Binder mutations at a hydrophobic and polar site on an AB hydrolase-1 domain-containing protein

This site posed a mixed chemical problem. Its helices presented aromatic and aliphatic side chains next to charged ones, while the neighboring loops offered hydroxyls and exposed backbone. A binder had to cover the greasy surface without stranding the polar groups. All structures and binding effects described here were computed, and none was measured.

The target sequence was: MPERVVLLHGLWMRGFAMGLLQHRLAEADFMVERFDYLSVGESGPKALIERLRQRLMPSEEAEVVHIVGHSLGGLLALRACENDAGLAPGRIVCMGSPLLGSAAARGFAQLGGEALLGPYHGLLEQGFESWTGPRELGVIAGRMRLGLGAVVGQLQGEHDGSVAIAETLLPGLTAHCVVEASHTGLIMSADAARQAIQFLRHGQFLGEEPG

The starting design, a 67-residue minibinder, was: MSETEAELEVLRGAAEEDDASMGLVMARQIGASERVLDVLRENFPRFADASDEDLRRAIETAPDIYL

Predicted structure:
């Protein structure tokens, strides 16, 4: 019985953006669903989380439902899964998610752009202190080569152009890896997809030492 | 559907949303092949007359500002 995966896009994106990752996960025998939502649109955070939690509930016995979130989508995934009542079992993968809060989002808000961040600006700015939810959490961060592409905000250390690797290192995560990709490039990256598949199946990334 | 067609379809999705910046950033990650450049020219009016060199420069320098 194939396990299900729900894909969550980030800010200023739509569900189409997850199409290549959807294809790659389907080729690995997952049943993949895109969760499309308006990041600056009609529904508030509470209503969106309720819709998302409904999608993560089992439709049949012994069903496994994973969630993969890109950027803001990863923060929403954590918010939806921190209370597991009624949810199917499954893992979480966050791709380029500023889980400790985004310096870029805070800078954007300070320049008067808070309205463009939509109803999720607080979550993007603050993030989480730690992950204490029941699901295993795999975190994939992107790293850009120095001098390639434009850099946004006041990022410190290695980053994907929008999110610093340090901002992805949430205490309580199960595993962390870095791939060579820009922020949006993470959902197009074959390496990131392979790592996501590995974590969804096994709870660890390729190249990890179990100890 | 092949992985190449899945890649190109995501680029066309960016065009349907009139999001040239996303199209360029996605092209950067998958690679600026001739086929990718053709899809950008065919689907984004602002790129219709762009040379390969101009498109590759645009791909290389596009800011990734999504969160």
């Amino acid at each position: 019985m194939p396990e299900r995966v729900v894909l969550l896009h980030g800010l200023w994106m739509r569900g189409f953006a997850m199409g290549l990752l959807q294809h790659r996960l389907a080729e690995a025998d997952f049943m993949v669903e895109r969760f499309d939502y308006l990041s600056v649109g009609e529904s508030g955070p509470k209503a969106l989380i309720e819709r998302l939690r409904q999608r993560l509930m089992p439709s049949e016995e012994a069903e496994v439902v994973h969630i993969v979130g890109h950027s803001l989508g990863g923060l929403l995934a954590l918010r939806a899964c921190e209370n597991d009542a009624g949810l199917a079992p499954g893992r979480i993968v966050c791709m380029g998610s500023p889980l400790l809060g985004s310096a870029a989002a805070r800078g954007f808000a300070q320049l008067g752009g808070e309205a463009l961040l939509g109803p999720y600006h607080g979550l993007l700015e603050q993030g989480f202190e730690s992950w204490t939810g029941p699901r295993e959490l795999g975190v994939i961060a992107g790293r850009m080569r120095l001098g390639l592409g434009a850099v946004v905000g006041q990022l410190q250390g290695e980053h994907d152009g929008s999110v610093a690797i340090a901002e992805t290192l949430l205490p309580g995560l199960t595993a962390h890896c870095v791939v060579e990709a820009s922020h949006t490039g993470l959902i197009m990256s074959a390496d990131a997809a392979r790592q996501a598949i590995q974590f969804l199946r096994h709870g660890q990334f390729l190249g990890e030492e179990p100890g | 559907m092949s992985e190449t067609e899945a890649e190109l379809e995501v680029l066309r999705g960016a065009a349907e949303e009139d999001d040239a910046s996303m199209g360029l950033v996605m092209a950067r990650q998958i690679g600026a092949s001739e086929r990718v450049l053709d899809v950008l020219r065919e689907n984004f009016p602002r790129f219709a007359d762009a040379s390969d060199e101009d498109l590759r420069r645009a791909i290389e320098t596009a800011p990734d500002i999504y969160l």

The binder's first helix lay along target F16, L20, H23 and R24, and its second covered target T184 and M188. Its C-terminal tail reached the target loops around W12, S71 and H183. Each design was made from the running best, initially this starting design, and compared with it. All mutations refer to the binder.

Design 1, A14V+L67R, was predicted to bind far worse. A14 in the first helix had rested against target F16. The terminal L67 had nestled between target L11 and A105 while its backbone hydrogen-bonded to S71 and L72. The variant could not be placed reliably on the target, so its contacts were unknown. A charge in that leucine's hydrophobic niche was a plausible cause, as was a branched residue beside F16.

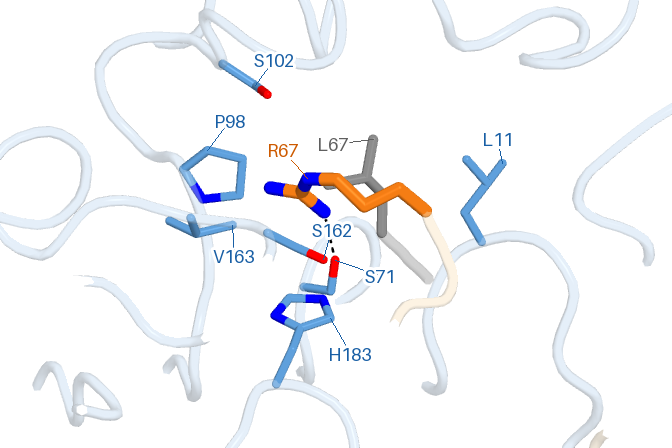
L67R is shown near target L11, S71 and S162, with the old side chain gray, the new one orange and target residues blue. The close-ups each come from a single predicted structure, whose polar contacts are dashed; the text counts only contacts that most of the models share.

In the presence of S2E+M26R, design 2, modelled binding was diminished. Position 2 only grazed target H23 with either residue. M26 in the second helix had covered target A17, T184 and M188. Arginine kept M188 and hydrogen-bonded to the T184 backbone, but left A17, and binder V25 lost its hold on T184. The new bond apparently did not repay the loss of nonpolar cover.

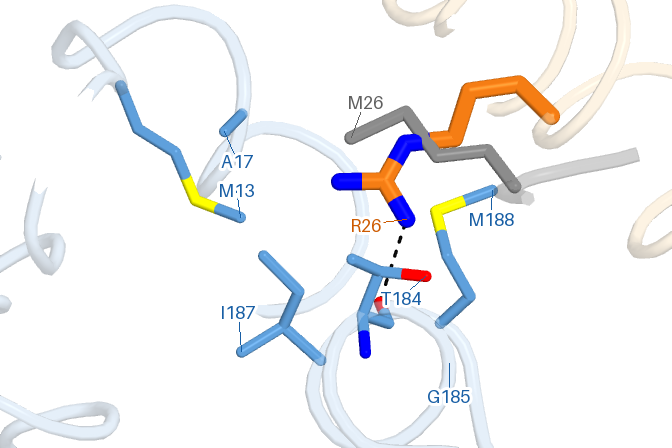
M26R is shown with target A17, T184 and M188.

Design 3 carried A14L+P63F, and its predicted binding fell sharply. Leucine only brushed target F16, where alanine had sat snugly. P63, just ahead of the tail's contacts, had skimmed target A150, and phenylalanine found no lasting partner. The binder shifted, and its M22 left F16. Crowding at 14 or the loss of proline's rigidity could have been responsible.

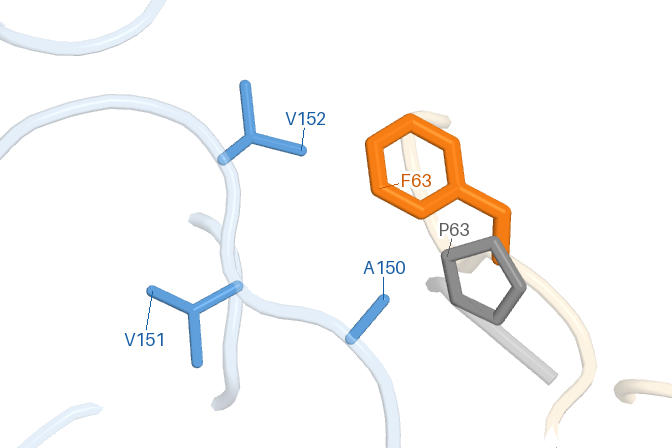
P63F is shown beside target A150, V151 and V152.

Design 4, E7D+A14M+L67Y, was expected to weaken binding greatly. E7 in the first helix had leaned on target L20 and formed a salt bridge with R24, both of which the shorter aspartate hardly reached. M14 still met target F16, although binder M22 lost it. Y67 kept the leucine's contacts and added others, including a hydrogen bond to target S102. The richer tail contacts did not rescue the design, perhaps because the first helix had loosened.

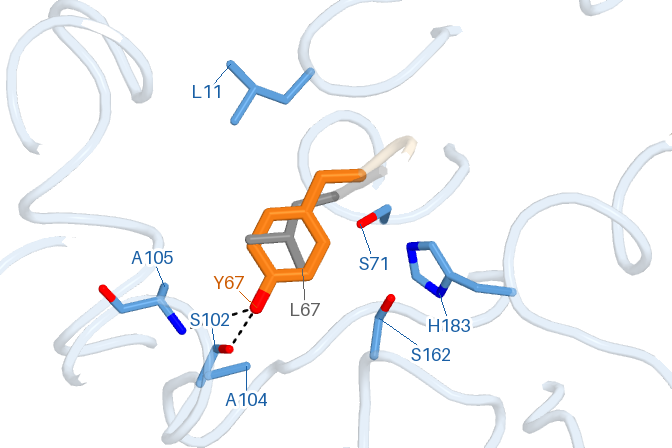
L67Y is shown among target L11, S71, S102 and A105.

For design 5, A6G+Y66F, the prediction was much weaker binding. A6 had touched target H23, whereas glycine, which also tends to destabilize helices, made only glancing contact with L20. In the tail, F66 stayed against target W12 and M13 and kept the backbone hydrogen bond to H183, but lost the one to S162. Either change could have contributed.

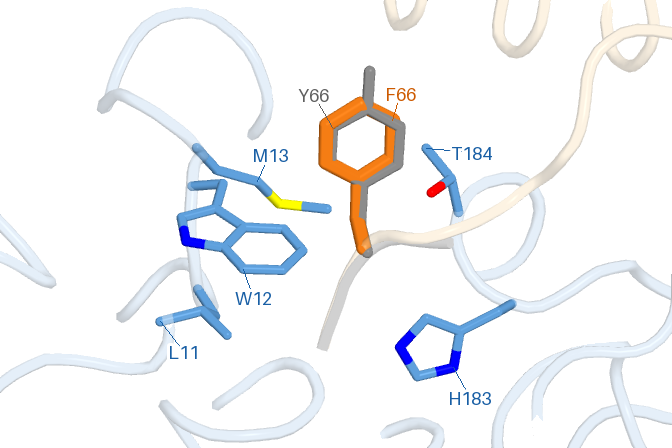
Y66F is shown with target W12, M13 and H183.

With E7D+Y66H, design 6, computed binding was greatly diminished. D7 retained target L20 but lost the salt bridge to R24. H66 preserved the tyrosine's contacts with target W12 and M13 and its backbone bonds to S162 and H183. These modest changes did not explain so large a drop, though a smaller, more polar ring may have suited W12 and M13 less well.

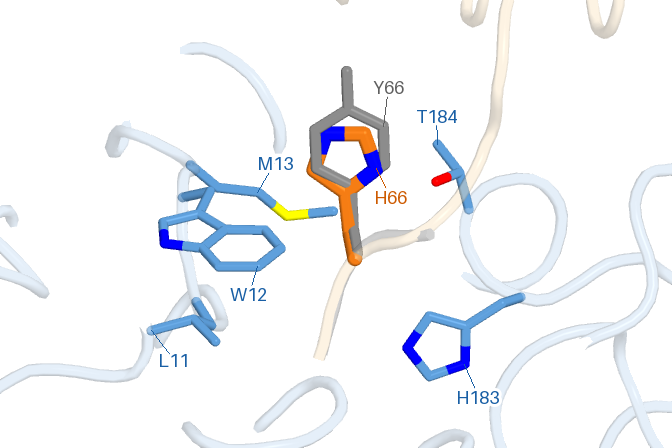
Y66H is shown with target W12, M13 and H183.

Design 7 combined S2Q+A14E+M26S, and predicted binding dropped steeply. Q2 lost the serine's faint contact with target H23, and E14 brought a carboxylate near target F16 while scarcely engaging it. S26 reached only target M188, giving up A17 and T184. As with arginine, a polar residue at 26 seemed a poor cover for this patch, although the mutation at 14 was also suspect.

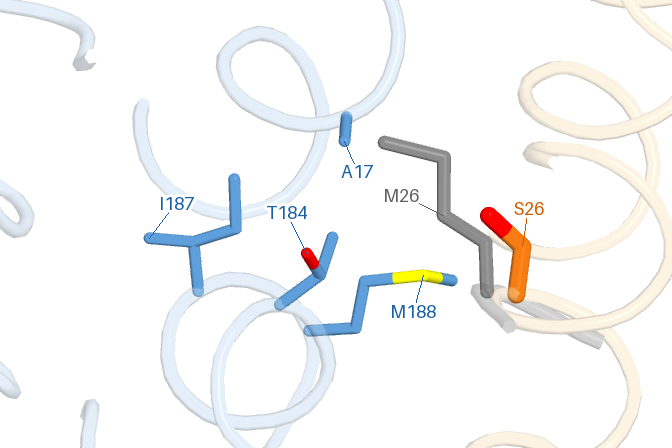
M26S is shown with target A17, T184 and M188.

Design 8, E7R+V10P+E60A, was expected to impair binding severely. No trustworthy complex emerged, so only the old contacts could guide an explanation. Arginine at 7 replaced the partner of target R24 with a like charge. Proline probably disrupted the first helix where V10 had met target G19, L20 and M188. E60, in the fourth helix, had been only marginally in contact with target L148 and G149.

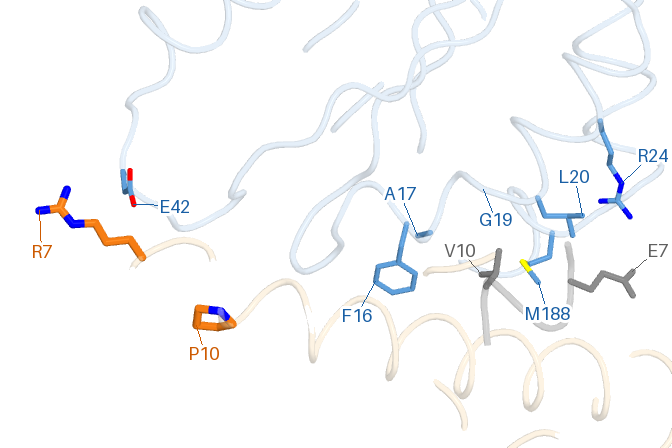
V10P and E7R are shown near target G19, L20, R24 and M188, with the variant laid onto the earlier design's pose.

The M1F+E3D+A14L variant, design 9, was predicted to bind worse. M1 had grazed target H23, and F1 lay against R24 instead. D3 kept the glutamate's salt bridge to R24. L14 contacted target F16, but binder M22 lost F16, V10 lost M188 and M26 lost A17. This suggested that bulk at 14 disturbed its neighbors' packing, although position 14 was never mutated alone.

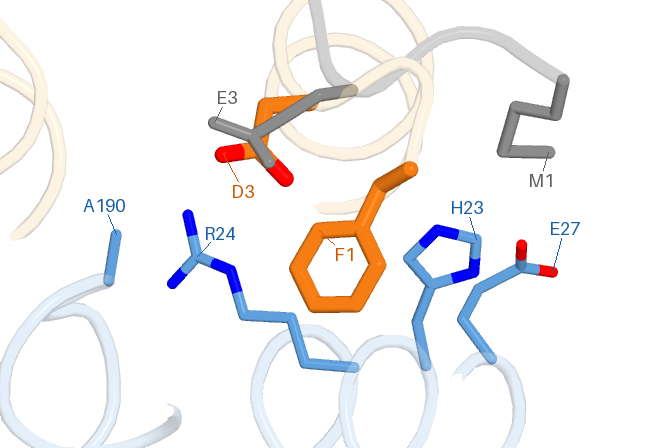
M1F and E3D are shown near target H23, R24 and E27, with the old binder laid onto the new pose.

In the presence of A6F+V10I, design 10, predicted binding was about unchanged. F6 added target L20 to the alanine's contact with H23. I10 kept target M188 but traded G19 and L20 for F16 and A17. Meanwhile binder M26 lost M188 and E7 lost its salt bridge. Larger nonpolar residues were tolerated here, with gains and losses that may have cancelled.

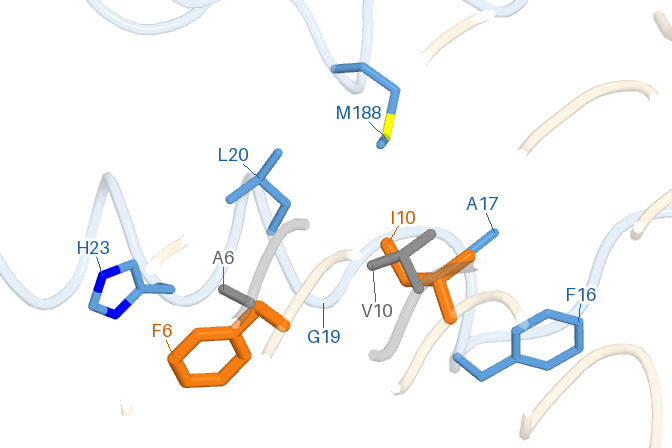
V10I and A6F are shown with target F16, A17, L20, H23 and M188.

Design 11 carried E17Q+M22R+D64N, and modelled binding was far weaker. Q17 stayed on target F16 and hydrogen-bonded to R14. R22 kept the methionine's contacts with target M13 and F16 and added a bond to the W12 backbone. In the tail, D64 had tied together target S162, S182, H183 and T184, but asparagine retained only a hydrogen bond to T184. That collapse was the likeliest cause, since a carboxylate accepts bonds from hydroxyls and backbone amides better than a neutral amide does.

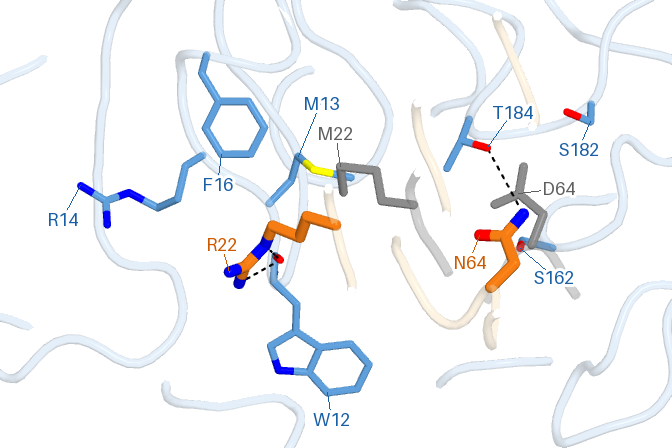
D64N and M22R are shown with target W12, M13, F16, S162, S182 and T184.

Design 12, A6V+V10L+D49G, was expected to improve binding. V6 spanned target L20 and H23, where alanine had met only H23. L10 kept target G19 and M188 and exchanged L20 for A17, while binder E3 settled against L20 and R24. Loop position 49 had no stable target contact before or after. Fuller nonpolar packing probably explained the gain, which came despite the loss of the E7 salt bridge. All three mutations were carried forward in the new running best.

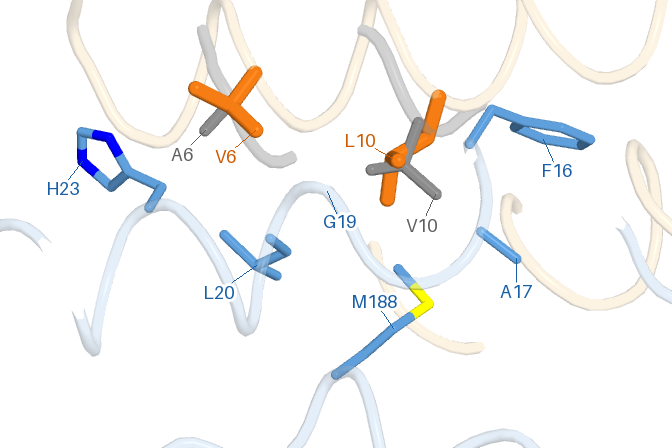
V10L and A6V are shown with target A17, G19, L20, H23 and M188.

For design 13, E7Q+L10R, the prediction was a large loss of binding. Q7 sat more firmly against target L20 than the glutamate had. R10 contacted target G19 and L20 but abandoned A17 and M188. A charged residue in this nonpolar hollow was the more likely culprit, given that E7 had been contributing little direct contact.

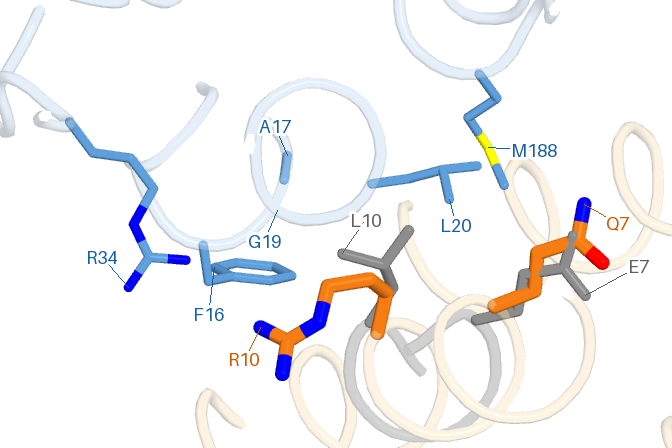
L10R and E7Q are shown with target A17, G19, L20 and M188.

With E3Q+G13L+A14M, design 14, computed binding was much reduced. Q3 still touched target R24 but lost L20 and the salt bridge, although neutralizing it removed a repulsion from target E27. L13 engaged target F16 more than glycine had, while M14 engaged it less than alanine. Binder E7 regained its bridge to R24, but V6 left L20 and L10 left A17 and M188. Added bulk near F16 may have levered the helix out of place.

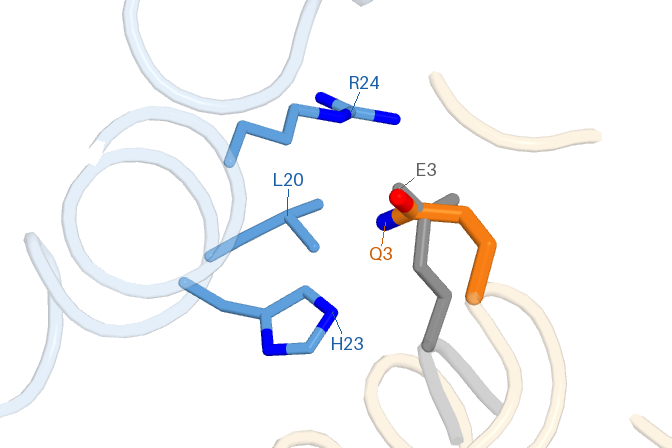
E3Q is shown with target L20, H23 and R24.

Design 15 carried the reversions V6A+L10V, and predicted binding declined. A6 touched only target H23, giving up L20, and V10 moved from A17 back to L20. Binder E17 also lost a salt bridge it had been making with target R14. Because G49 remained, this comparison pointed to the pair at 6 and 10 as the source of the earlier gain.

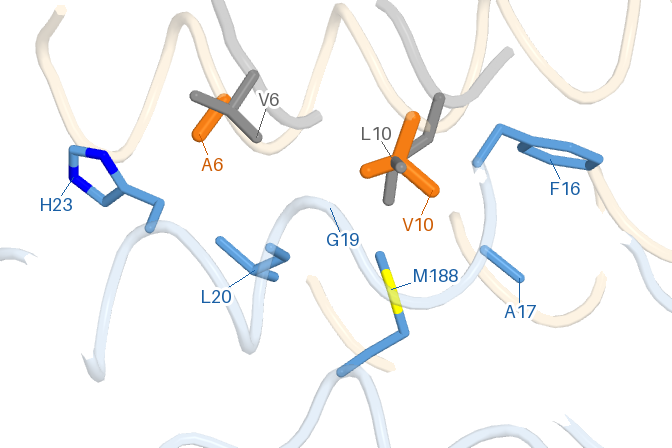
L10V and V6A are shown with target A17, L20, H23 and M188.

Design 16, S2L+L10V, was expected to weaken binding. Position 2 remained at the fringe of target H23. V10 again exchanged target A17 for L20, and the bridge from binder E17 to R14 again disappeared, as did the contact of binder M26 with F16. With V6 still present, the result suggested that leucine's extra reach mattered, although an effect of S2L could not be excluded.

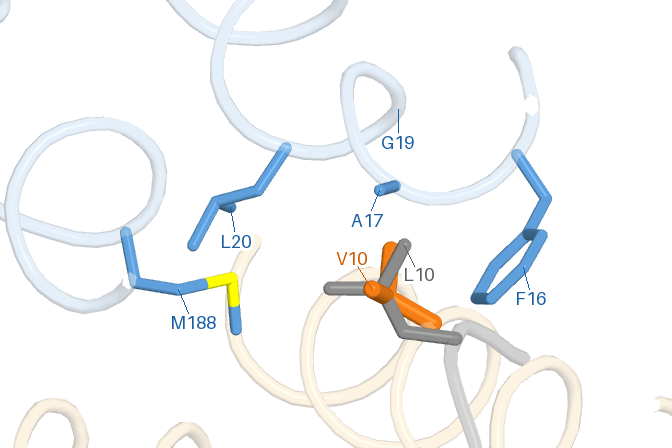
L10V is shown with target F16, A17, G19, L20 and M188.

The M22L+M26F variant, design 17, was predicted to bind better. M22 had lain against target M13, and leucine only skimmed M13 and F16. F26 kept the methionine's contacts with target F16, A17 and M188 and also covered T184, while binder A14 lost contact with F16. A broad, rigid ring plausibly filled this patch better than a flexible chain, though neither mutation was tested alone. Both were carried forward in the new running best.

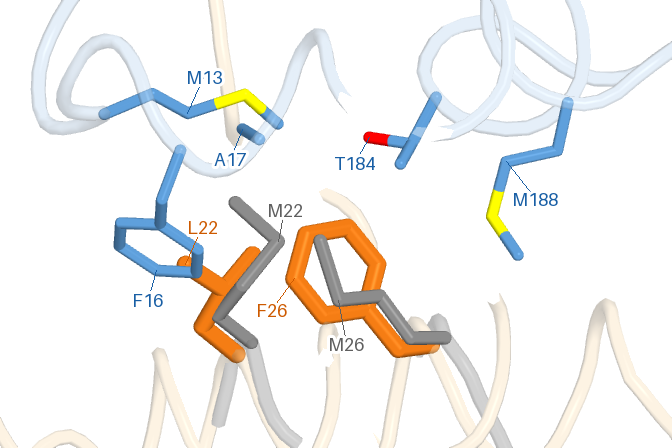
M26F and M22L are shown with target M13, F16, A17, T184 and M188.

In the presence of S21N+Q29S, design 18, modelled binding was essentially unaffected. Position 21 in the second helix stayed clear of the target. Q29 had hydrogen-bonded to target S182 and touched G185 and M188, whereas serine kept only M188. The glutamine's extra contacts therefore seemed dispensable. The running best was retained.

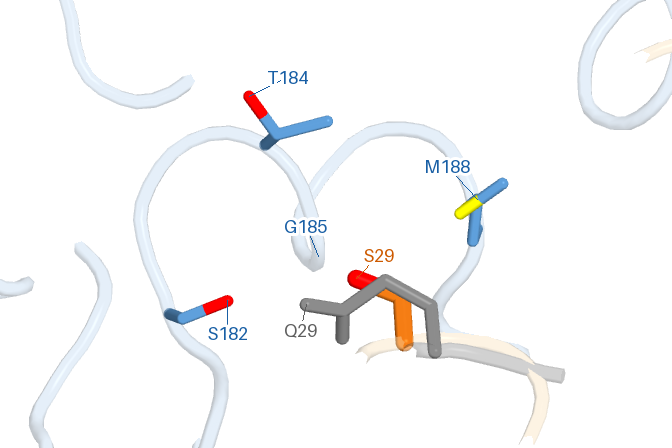
Q29S is shown with target S182, G185 and M188.

The best design overall was design 17, which differed from the start by A6V+V10L+M22L+M26F+D49G. It was predicted to bind far better than the start, with a confidently modelled interface.

Its sequence was: MSETEVELELLRGAAEEDDASLGLVFARQIGASERVLDVLRENFPRFAGASDEDLRRAIETAPDIYL

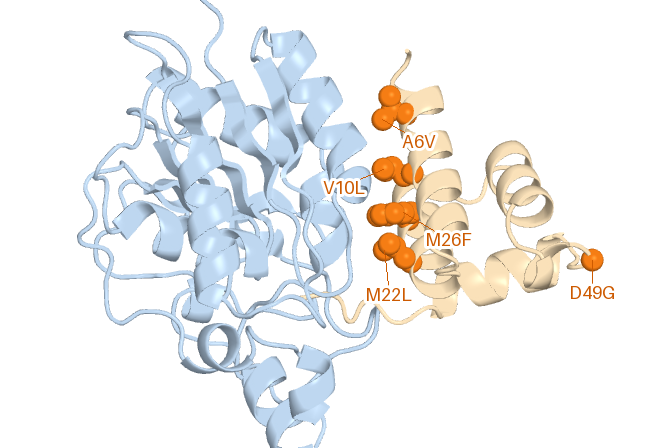
The final complex is shown with the target pale blue, the binder pale orange and the side chains that differ from the start as orange spheres.

Overall, the predictions favored close nonpolar cover of target F16, A17 and M188, supplied by leucine at binder position 10 and phenylalanine at 26, with V25 and I30 alongside on T184 and M188. Valine at 6 suited target L20 and H23. Acidic residues at 3 and 17 paired with target R24 and R14, whereas the salt bridge from 7 and the hydrogen bond from 29 appeared optional. In the tail, the predictions favored keeping D64 for the hydrogen bonds around target S162 and T184, Y66 against W12 and M13, and L67 between L11 and A105. They disfavored arginine at 10, 26 or 67, serine at 26, glycine at 6, proline at 10 and anything larger than alanine at 14. Because every design changed several residues, these preferences remained inferences, strongest where a pattern recurred.